Researcher: We start with a small helical binder and its target, a DUF4468 domain-containing protein from Chitinophagales.
Target sequence: MKQLLIFSGILLIFSNAFAQKSLPSPPVLPRNPDDNKVYYKEISQTDGVERAELMKRAMNWVHHYYKNPTGIINLSDSINGVIILKPQFVTYRVKDDIKVQASMIRYTLTLGFKDGGKYRYEIKDINLKADSYFPLEKLFDENDPNVADHYNTLSEADRTFQELIKGLKKGMDMPSEKIKKDEW
Starting binder sequence: MSLIDKLQKELDPEMFMSILQDILKEGDFSEEEKKELKAKAKAGKLTDEDKERLEEAFEKLFE

Co-folded model of the target and the binder:
């Protein structure tokens, strides 16, 4: 009778070891070295295009990429070559084989333009819509009981931003007088 | 109106300060100058010279 109790203690020890091996790996997103926040920035070049044309291309891309472009433009300054947007998008998860909303992510997109074909994009201030300020970086907490869903949200956000950047660069290469509906 | 004035007028205060921080990081400002310019911006006391320096620093974002 006493030997049965000893075997039960050993079994519990094994259960803990297997649980630790199931933890998900955190996704890798670009970080600003100054504050360690998630941050996408690049200076790109379109050969010899003047600021006014760069800005037309960017506005055309904004109007094709976003469903409510006028609602998200916070500043458009053609004199100084600046566009600032506060867009948002929804991430999803699967629950019981149904795609449901996981989070609404908000961000600031700043576009800058310079004669000679230089333009700059910056994506920062990335946060989740919540009752209080919820920066994206909170989703990296490996000790959160929802860590698997959080890491999926981070991966989906990174994919969304990478696709955004790719689409922006394509739009900046398209002359404003040649843009047609089927080329987006 | 200057770029800095447009930013401050058209953006909410938190967004304006975020963009101002980016400009300050890319410009040739000491840490003490950055603190002073942020405080002046919050107080509505940026001079025309301050705004010109900030606009020059904005151009450095492309370098």
């Amino acid at each position: 009778m006493k030997q049965l109790l000893i075997f039960s203690g050993i079994l519990l020890i094994f259960s803990n070891a297997f649980a630790q091996k199931s933890l998900p790996s955190p996704p890798v997103l670009p970080r600003n070295p100054d504050d360690n926040k998630v941050y996408y920035k690049e200076i790109s070049q379109t050969d010899g295009v003047e600021r006014a044309e760069l800005m037309k291309r960017a506005m055309n891309w904004v109007h094709h990429y976003y469903k409510n472009p006028t609602g998200i433009i916070n500043l458009s300054d053609s004199i100084n070559g600046v566009i600032i947007l506060k867009p948002q998008f929804v991430t999803y998860r699967v629950k019981d084989d149904i795609k449901v909303q996981a989070s609404m992510i908000r961000y600031t997109l700043t576009l800058g333009f310079k004669d000679g074909g230089k333009y700059r994009y910056e994506i920062k201030d990335i946060n989740l819509k919540a009752d209080s300020y919820f920066p994206l970086e909170k989703l990296f907490d490996e000790n959160d009981p929802n860590v698997a869903d959080h890491y999926n949200t981070l991966s989906e956000a990174d994919r969304t931003f990478q696709e955004l950047i790719k689409g922006l660069k394509k739009g900046m290469d398209m002359p404003s007088e040649k843009i047609k509906k089927d080329e987006w | 109106m200057s770029l800095i004035d447009k930013l401050q007028k058209e953006l909410d205060p938190e967004m304006f300060m975020s963009i101002l921080q980016d400009i300050l990081k890319e410009g040739d400002f000491s840490e003490e100058e950055k603190k002073e310019l942020k405080a002046k911006a919050k107080a509505g006391k940026l001079t025309d010279e301050d705004k010109e320096r900030l606009e020059e620093a904005f151009e450095k974002l492309f370098e």
How does the binder sit?

Modeller: Before anything else, the structures and binding outcomes we discuss are all computed; none is a laboratory measurement. In the model, helices 1, 2 and 4 face the target. On helix 1, the binder's Lys6 forms a salt bridge with target Asp77, while Leu3 packs against Asn80 and Leu7 against Leu75. Leu11, in the loop that follows, lies against target Asn74 and Ile84. On helix 2, Ser18 hydrogen-bonds to target Lys124 and Asp125, Ile19 covers Ile84, and Asp22 pairs with Lys124 but sits near the like-charged Glu122. On helix 4, Phe58 meets target Val82, and Phe62 rests on a strand surface that includes Gly112, Phe113, Lys114 and Arg120. This design is our first reference.

Researcher: Take Lys25 to Gln on helix 2 together with Leu61 to Met on helix 4. Does this variant hurt the predicted binding?

Modeller: No, it is predicted to help, and it becomes the reference. Lys25 packs against target Asp34, and Gln25 still does. Leu61 packs on target Arg120, and so does Met61, although the backbone hydrogen bond to Arg120 is no longer seen. Contacts this similar don't explain the gain, and the pair can't be split into separate credits.

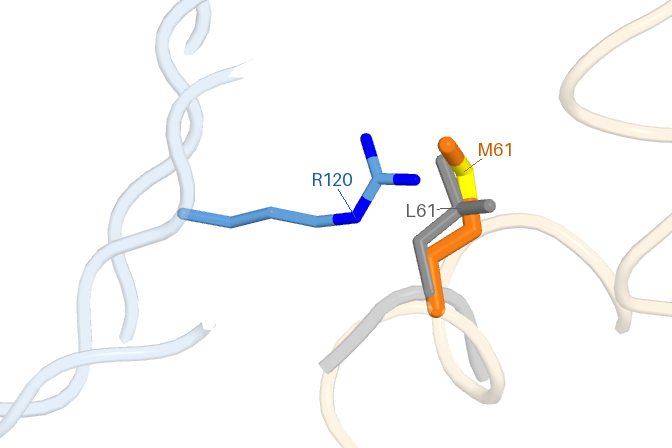
Binder edit Leu61 to Met beside target Arg120, with the old side chain in gray, the new one in orange and the target's residues in blue. Only one of the repeated predictions is pictured each time, with dashes for its possible hydrogen bonds; some don't hold up in repeat predictions, and the text doesn't count them.

Researcher: Next, Phe58 to Tyr on helix 4. Does the edit leave the predicted affinity intact?

Modeller: Yes, predicted affinity is about the same, so the reference stays. Phe58 packs on target Val82; Tyr58 only skims Gly81, Val82 and Gly112. Elsewhere, the salt bridges from binder Lys6 to Asp77 and from binder Asp12 to Lys86 drop out, while Phe62 gains packing on Lys118. Tyrosine keeps the aromatic ring and adds a polar hydroxyl, which may be why this spot tolerates it.

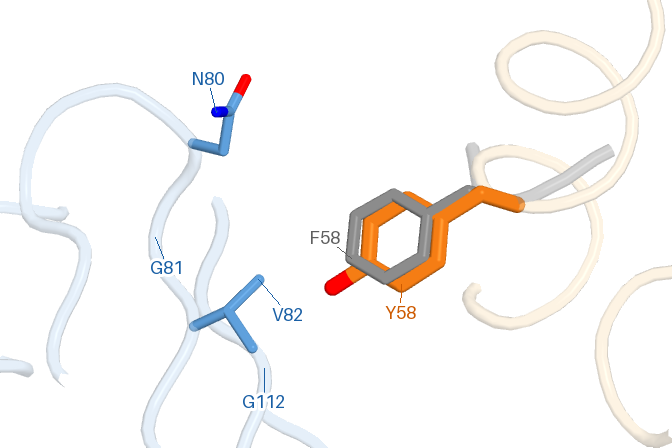
Binder edit Phe58 to Tyr near target Asn80, Gly81, Val82 and Gly112.

Researcher: The same swap can be made one turn along, Phe62 to Tyr. What is the expected outcome relative to the reference?

Modeller: Likely impaired, so the edit is dropped. Tyr62 still packs on target Gly112, Phe113, Lys114 and Arg120, and its backbone still bonds to Lys118. Its side chain even adds a hydrogen bond to the backbone of Phe113. One possible reason is that the hydroxyl brings polarity to a surface where a plain ring does better, but the contacts alone would not have foretold the loss.

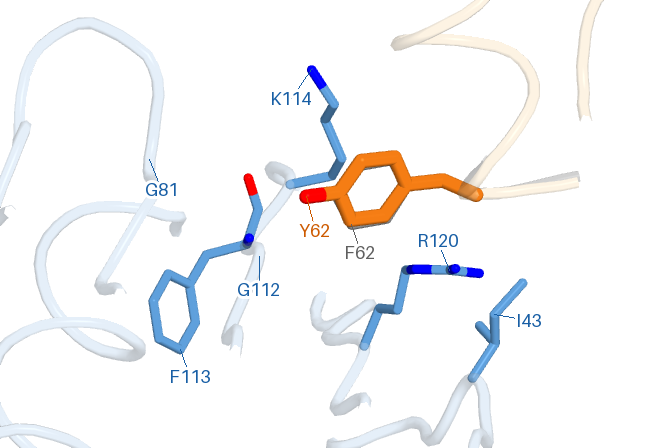
Binder edit Phe62 to Tyr against target Ile43, Gly81, Gly112, Phe113, Lys114 and Arg120.

Researcher: Now the binder's last residue, Glu63 to Phe. Does it hurt predicted binding?

Modeller: Yes, the prediction is worse, and the reference is unchanged. Glu63 has only a glancing contact with target Ile43. The model can't place the Phe63 variant reliably, so there are no new contacts to interpret. The edit trades a charged end for a large, greasy one, which may be unfavorable here, but that is only a guess.

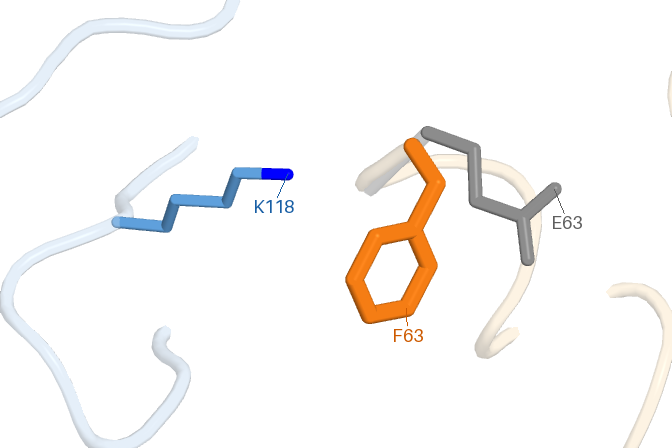
Binder edit Glu63 to Phe, drawn with target Lys118.

Researcher: Two edits on different helices: Glu10 to Ile on helix 1 and Glu55 to Gln on helix 4. Is predicted affinity intact?

Modeller: No, it drops, and neither edit is kept. Glu10 packs on target Leu75, whereas Ile10 touches Asn74 and Leu75 only lightly. Glu55 has no lasting target contact, and Gln55 merely grazes Asn80. Binder Met15 also shifts, leaving Asn74 and Lys86 for Thr108. The weaker packing at position 10 and the displaced Met15 both fit the loss, but the two edits aren't separated.

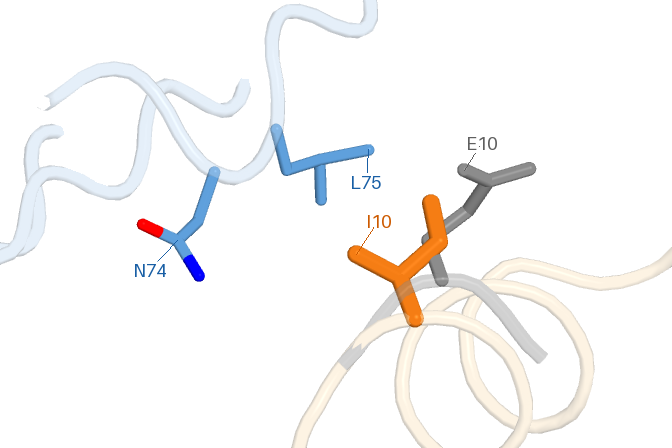
Binder edit Glu10 to Ile near target Asn74 and Leu75.

Researcher: Then Lys6 to Arg with Asp22 to His. What outcome is expected against the reference?

Modeller: Likely far worse, so the reference holds. Lys6 pairs with target Asp77. Asp22 pairs with target Lys124 while sitting close to Glu122. With both changed, the model gives no trustworthy placement, so the fate of those contacts is unknown. Arginine keeps the positive charge at position 6 and histidine gives up the negative one at 22, but the blame can't be assigned to either.

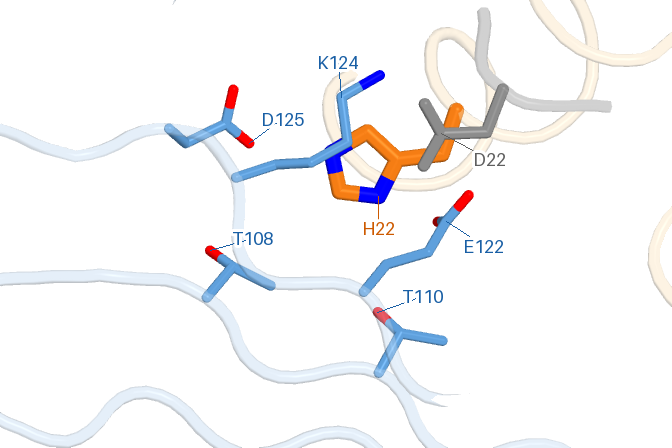
Binder edit Asp22 to His near target Thr108, Thr110, Glu122, Lys124 and Asp125.

Researcher: Ser18 to Asp on helix 2, combined with Phe62 to Glu on helix 4. Does that hurt predicted binding?

Modeller: Yes, badly, according to the prediction, and both edits are set aside. Ser18 hydrogen-bonds to target Lys124 and Asp125, and Phe62 supplies broad aromatic packing across Gly112, Phe113, Lys114 and Arg120. The variant has no dependable pose. Glutamate can't replace an aromatic ring, and an aspartate at 18 would put negative charge near Asp125. Either could plausibly do harm, and this variant doesn't say which does.

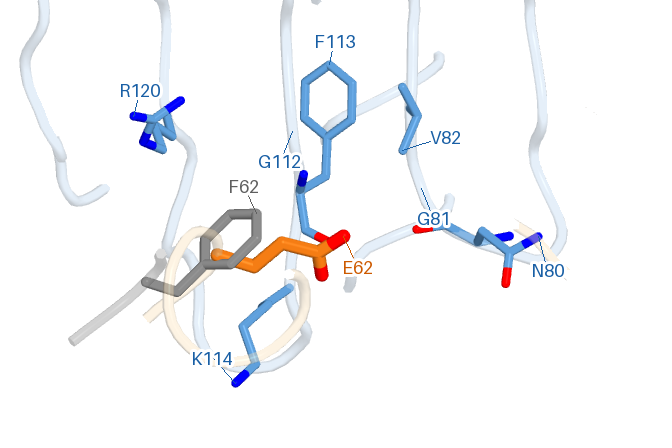
Binder edit Phe62 to Glu, laid onto the earlier design's pose, near target Asn80, Gly81, Val82, Gly112, Phe113, Lys114 and Arg120.

Researcher: Ile19 to Gln, also on helix 2. Does predicted affinity survive?

Modeller: It more than survives: affinity is predicted to increase, and Gln19 joins the reference. Ile19 packs on target Ile84. Gln19 keeps that packing and adds a hydrogen bond to Thr110. The polar contact may contribute, though one variant can't show that it is the cause.

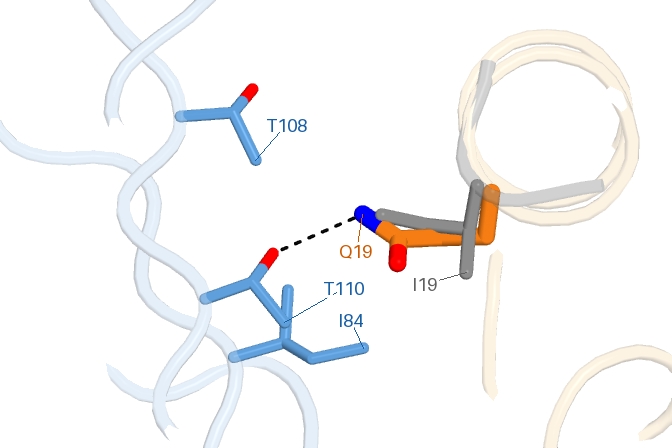
Binder edit Ile19 to Gln beside target Ile84, Thr108 and Thr110.

Researcher: Let's see Ser18 to Asp by itself. What is the expected outcome?

Modeller: Likely far worse than the reference, which stays put. This isolates position 18: the single edit is enough for a large predicted loss. Ser18 bonds to target Lys124 and Asp125 through its side chain, and to Lys124 through its backbone as well. The Asp18 variant has no reliable pose, but repulsion between Asp18 and target Asp125 is a reasonable inference.

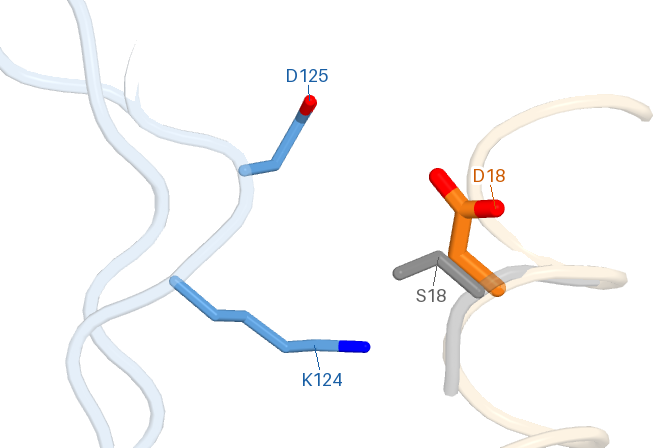
Binder edit Ser18 to Asp beside target Lys124 and Asp125.

Researcher: Lys6 to Tyr on helix 1 plus Glu26 to His on helix 2. Does this pair hurt predicted binding?

Modeller: Yes, the predicted loss is large, and the reference is kept. Tyr6 packs on target Leu75 and Asp77 but can't form the salt bridge Lys6 makes with Asp77. His26 replaces a salt bridge to target Lys41 with a hydrogen bond. New contacts appear, from binder Met15 to Ile84 and from Gln25 to Asn32, yet they don't rescue the variant. Losing two pairings of opposite charge fits the result, with the shares unknown.

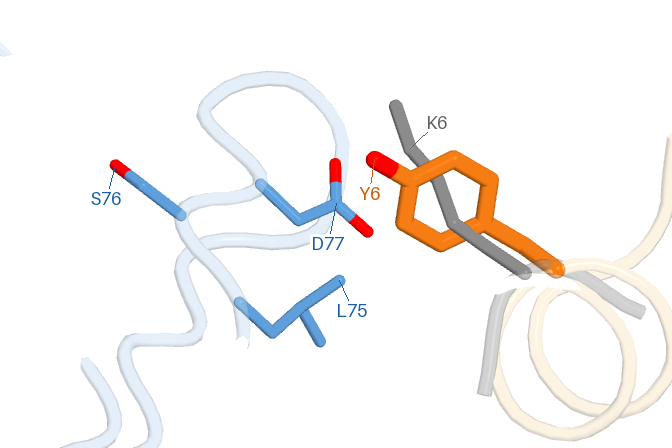
Binder edit Lys6 to Tyr near target Leu75, Ser76 and Asp77.

Researcher: Lys6 to His, alone. Is predicted affinity left intact?

Modeller: No, it drops, and Lys6 remains. His6 still packs on target Asp77 and hydrogen-bonds to it, and binder Leu11 picks up packing on Leu75. What goes missing is the salt bridge. Histidine is shorter than lysine and mostly uncharged near neutral pH, so it is probably a weaker partner for Asp77.

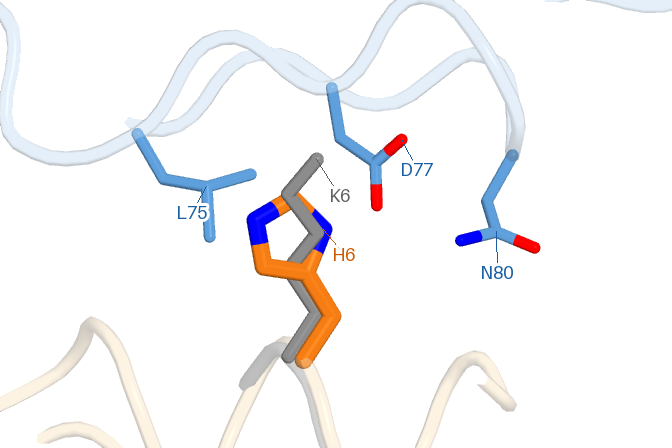
Binder edit Lys6 to His near target Leu75, Asp77 and Asn80.

Researcher: And Lys6 to Glu? Report the expected outcome.

Modeller: Likely impaired relative to the reference, so it isn't adopted. Glu6 packs on target Leu75 and Asp77, but a negative side chain now faces a negative residue where Lys6 offers an opposite charge. Repulsion is the likely reason.

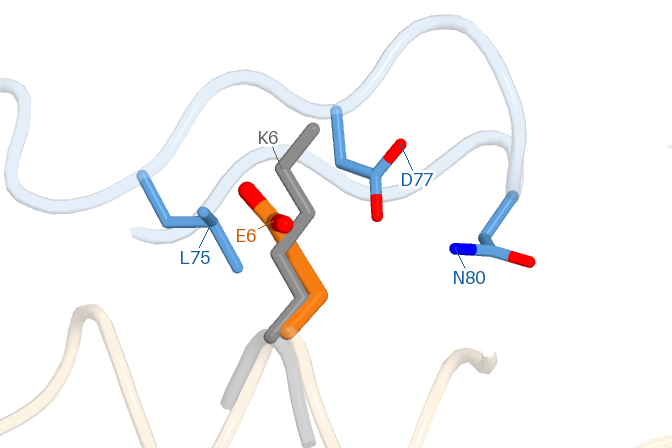
Binder edit Lys6 to Glu near target Leu75, Asp77 and Asn80.

Researcher: Leu7 to Met, the next residue on helix 1. Does it hurt predicted binding?

Modeller: No, it is predicted to help, and Met7 enters the reference. In the current model, Leu7 makes only slight contact with target Leu75 and Ile84. Met7 packs properly on Leu75, and binder Leu3 gains packing on Val82. Methionine's longer, flexible side chain probably reaches this greasy patch better.

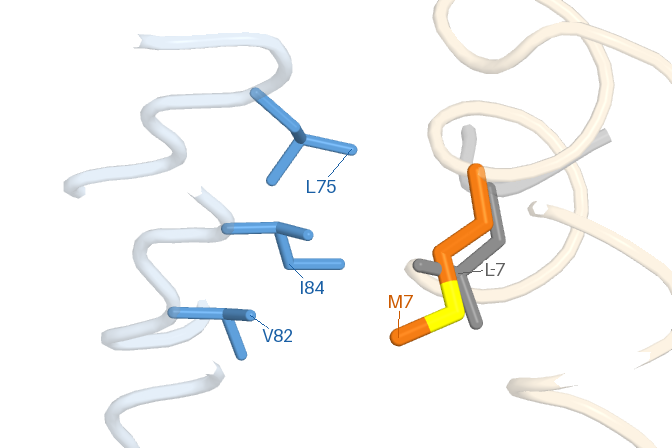
Binder edit Leu7 to Met near target Leu75, Val82 and Ile84.

Researcher: Leu11 to Phe, in the loop after helix 1. Does predicted affinity hold?

Modeller: No, it falls sharply, and Leu11 stays. Leu11 packs among target Asn74, Leu75 and Ile84. The model can't settle the Phe11 variant into a credible position. Phenylalanine is bulkier, so a poor fit in that space is the simplest inference.

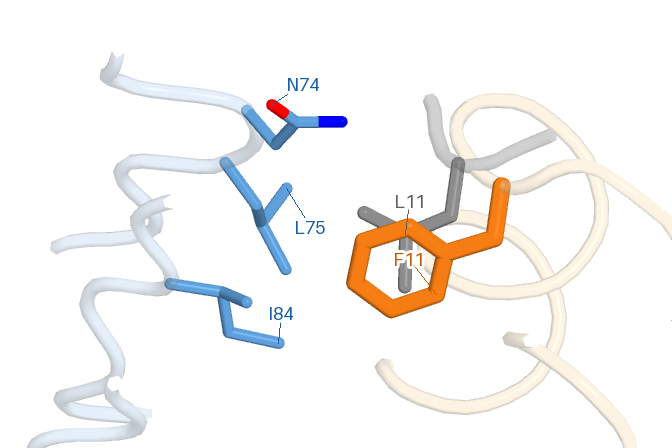
Binder edit Leu11 to Phe near target Asn74, Leu75 and Ile84.

Researcher: Asp22 to Ser on helix 2, with Phe58 to Tyr on helix 4. What is expected relative to the reference?

Modeller: Likely improved, and both edits are carried forward. Asp22 has a salt bridge to target Lys124 but crowds the like-charged Glu122; Ser22 hydrogen-bonds to both. Tyr58 brushes Gly81, Val82, Gly112 and Lys114 in place of Phe58's packing on Val82. Binder Gln25 also gains a hydrogen bond to Asn32. Relief of the repulsion at Glu122 may help. Phe58 to Tyr alone was about neutral on an earlier reference, which hints at Ser22 without proving it.

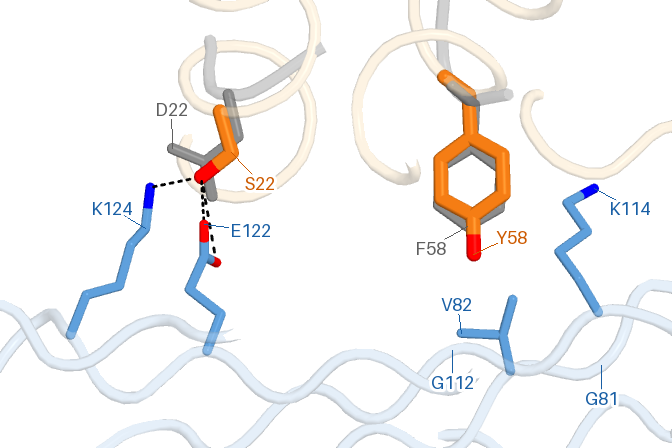
Binder edits Asp22 to Ser and Phe58 to Tyr near target Gly81, Val82, Gly112, Lys114, Glu122 and Lys124.

Researcher: Ser18 to Asp again, this time with Gln19 to Thr. Does it hurt predicted binding?

Modeller: Yes, severely, by the prediction, and the reference stands. Here the contacts can be read: Asp18 keeps its backbone hydrogen bond to target Lys124, loses the side-chain ones, and sits near Asp125 with the same charge. Thr19 only grazes Ile84 and loses the bond to Thr110. The clash of charges matches the loss seen with Asp18 alone; what Thr19 adds is unclear.

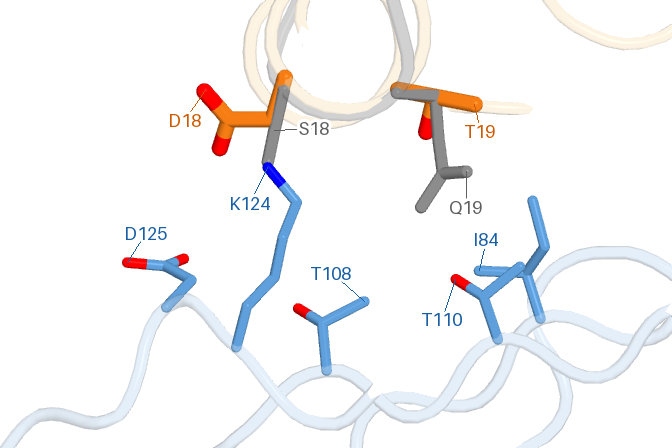
Binder edits Ser18 to Asp and Gln19 to Thr near target Ile84, Thr108, Thr110, Lys124 and Asp125.

Researcher: Gln19 to Ala, with Ser30 to Asn in a loop. Is predicted affinity intact?

Modeller: Yes, about the same, so the reference isn't replaced. Ala19 loses Gln19's packing on target Ile84 and Thr110 and its hydrogen bond to Thr110. Residue 30 has no steady target contact before or after. Gln19's contacts may therefore matter less than they appear to, unless Asn30 compensates in a way the contacts don't show.

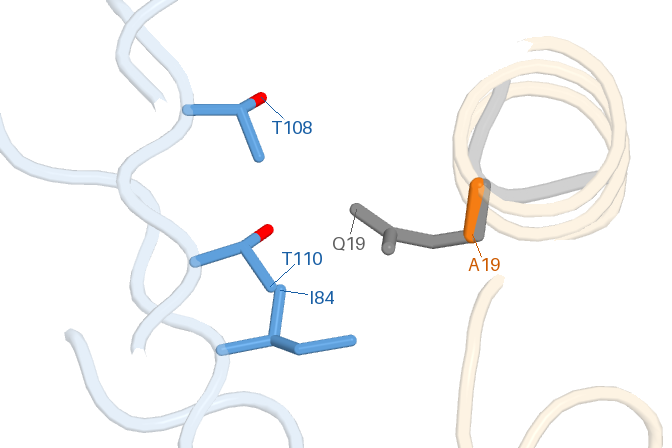
Binder edit Gln19 to Ala near target Ile84, Thr108 and Thr110.

Researcher: Gln8 to Glu on helix 1. Report the expected outcome.

Modeller: Likely comparable to the reference, which remains as it is. Neither Gln8 nor Glu8 holds a steady contact with the target, so a neutral prediction makes sense even though the edit adds a negative charge.

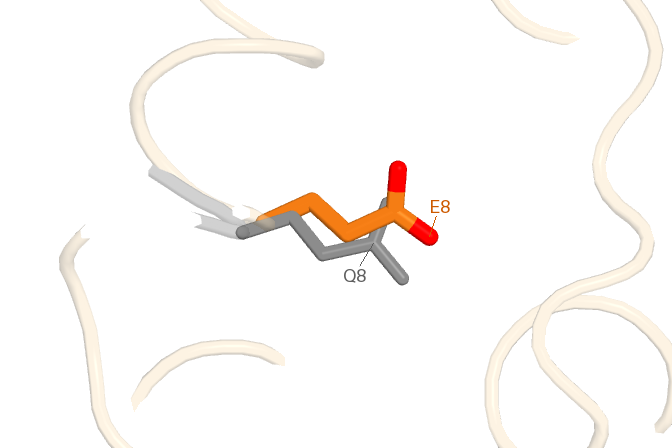
Binder edit Gln8 to Glu, with no target residue close enough to be drawn.

Researcher: Which design is best overall, and how does it compare with the start?

Modeller: The best is the reference carrying Met7, Gln19, Ser22, Gln25, Tyr58 and Met61. It is predicted to be far better than the starting design, and its modelled interface is confident.
Final binder sequence: MSLIDKMQKELDPEMFMSQLQSILQEGDFSEEEKKELKAKAKAGKLTDEDKERLEEAYEKMFE

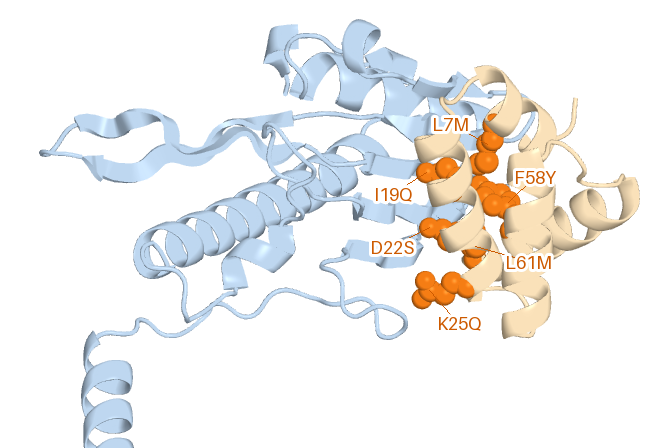
The whole final complex, with the target in pale blue, the binder in pale orange and the side chains that differ from the start as orange spheres.

Researcher: So what does this target want from a binder?

Modeller: The predictions favor a greasy helix 1 face, with Met7 on target Leu75 and Leu11 kept as leucine among Asn74, Leu75 and Ile84; phenylalanine at 11 is best avoided. They favor lysine at position 6, opposite Asp77: histidine and glutamate each do worse there, and arginine was seen only in a failing pair.

On helix 2, they favor a small, uncharged polar residue at 18, where serine bonds to Lys124 and Asp125. Aspartate there comes with a large loss every time. Serine also looks suitable at 22, between Glu122 and Lys124, though it arrived together with Tyr58. Position 19 is more forgiving: glutamine beats isoleucine, but alanine does about as well when paired with Asn30.

On helix 4, they favor phenylalanine at 62, spread over Gly112, Phe113, Lys114, Lys118 and Arg120. Even tyrosine costs something there, while position 58 accepts it. Met61 suits Arg120, with its credit shared with Gln25. The broad lesson is to match charge at Asp77, keep negative charge away from Asp125, and fill the greasy patches without overfilling them. All of this remains a prediction until someone measures binding.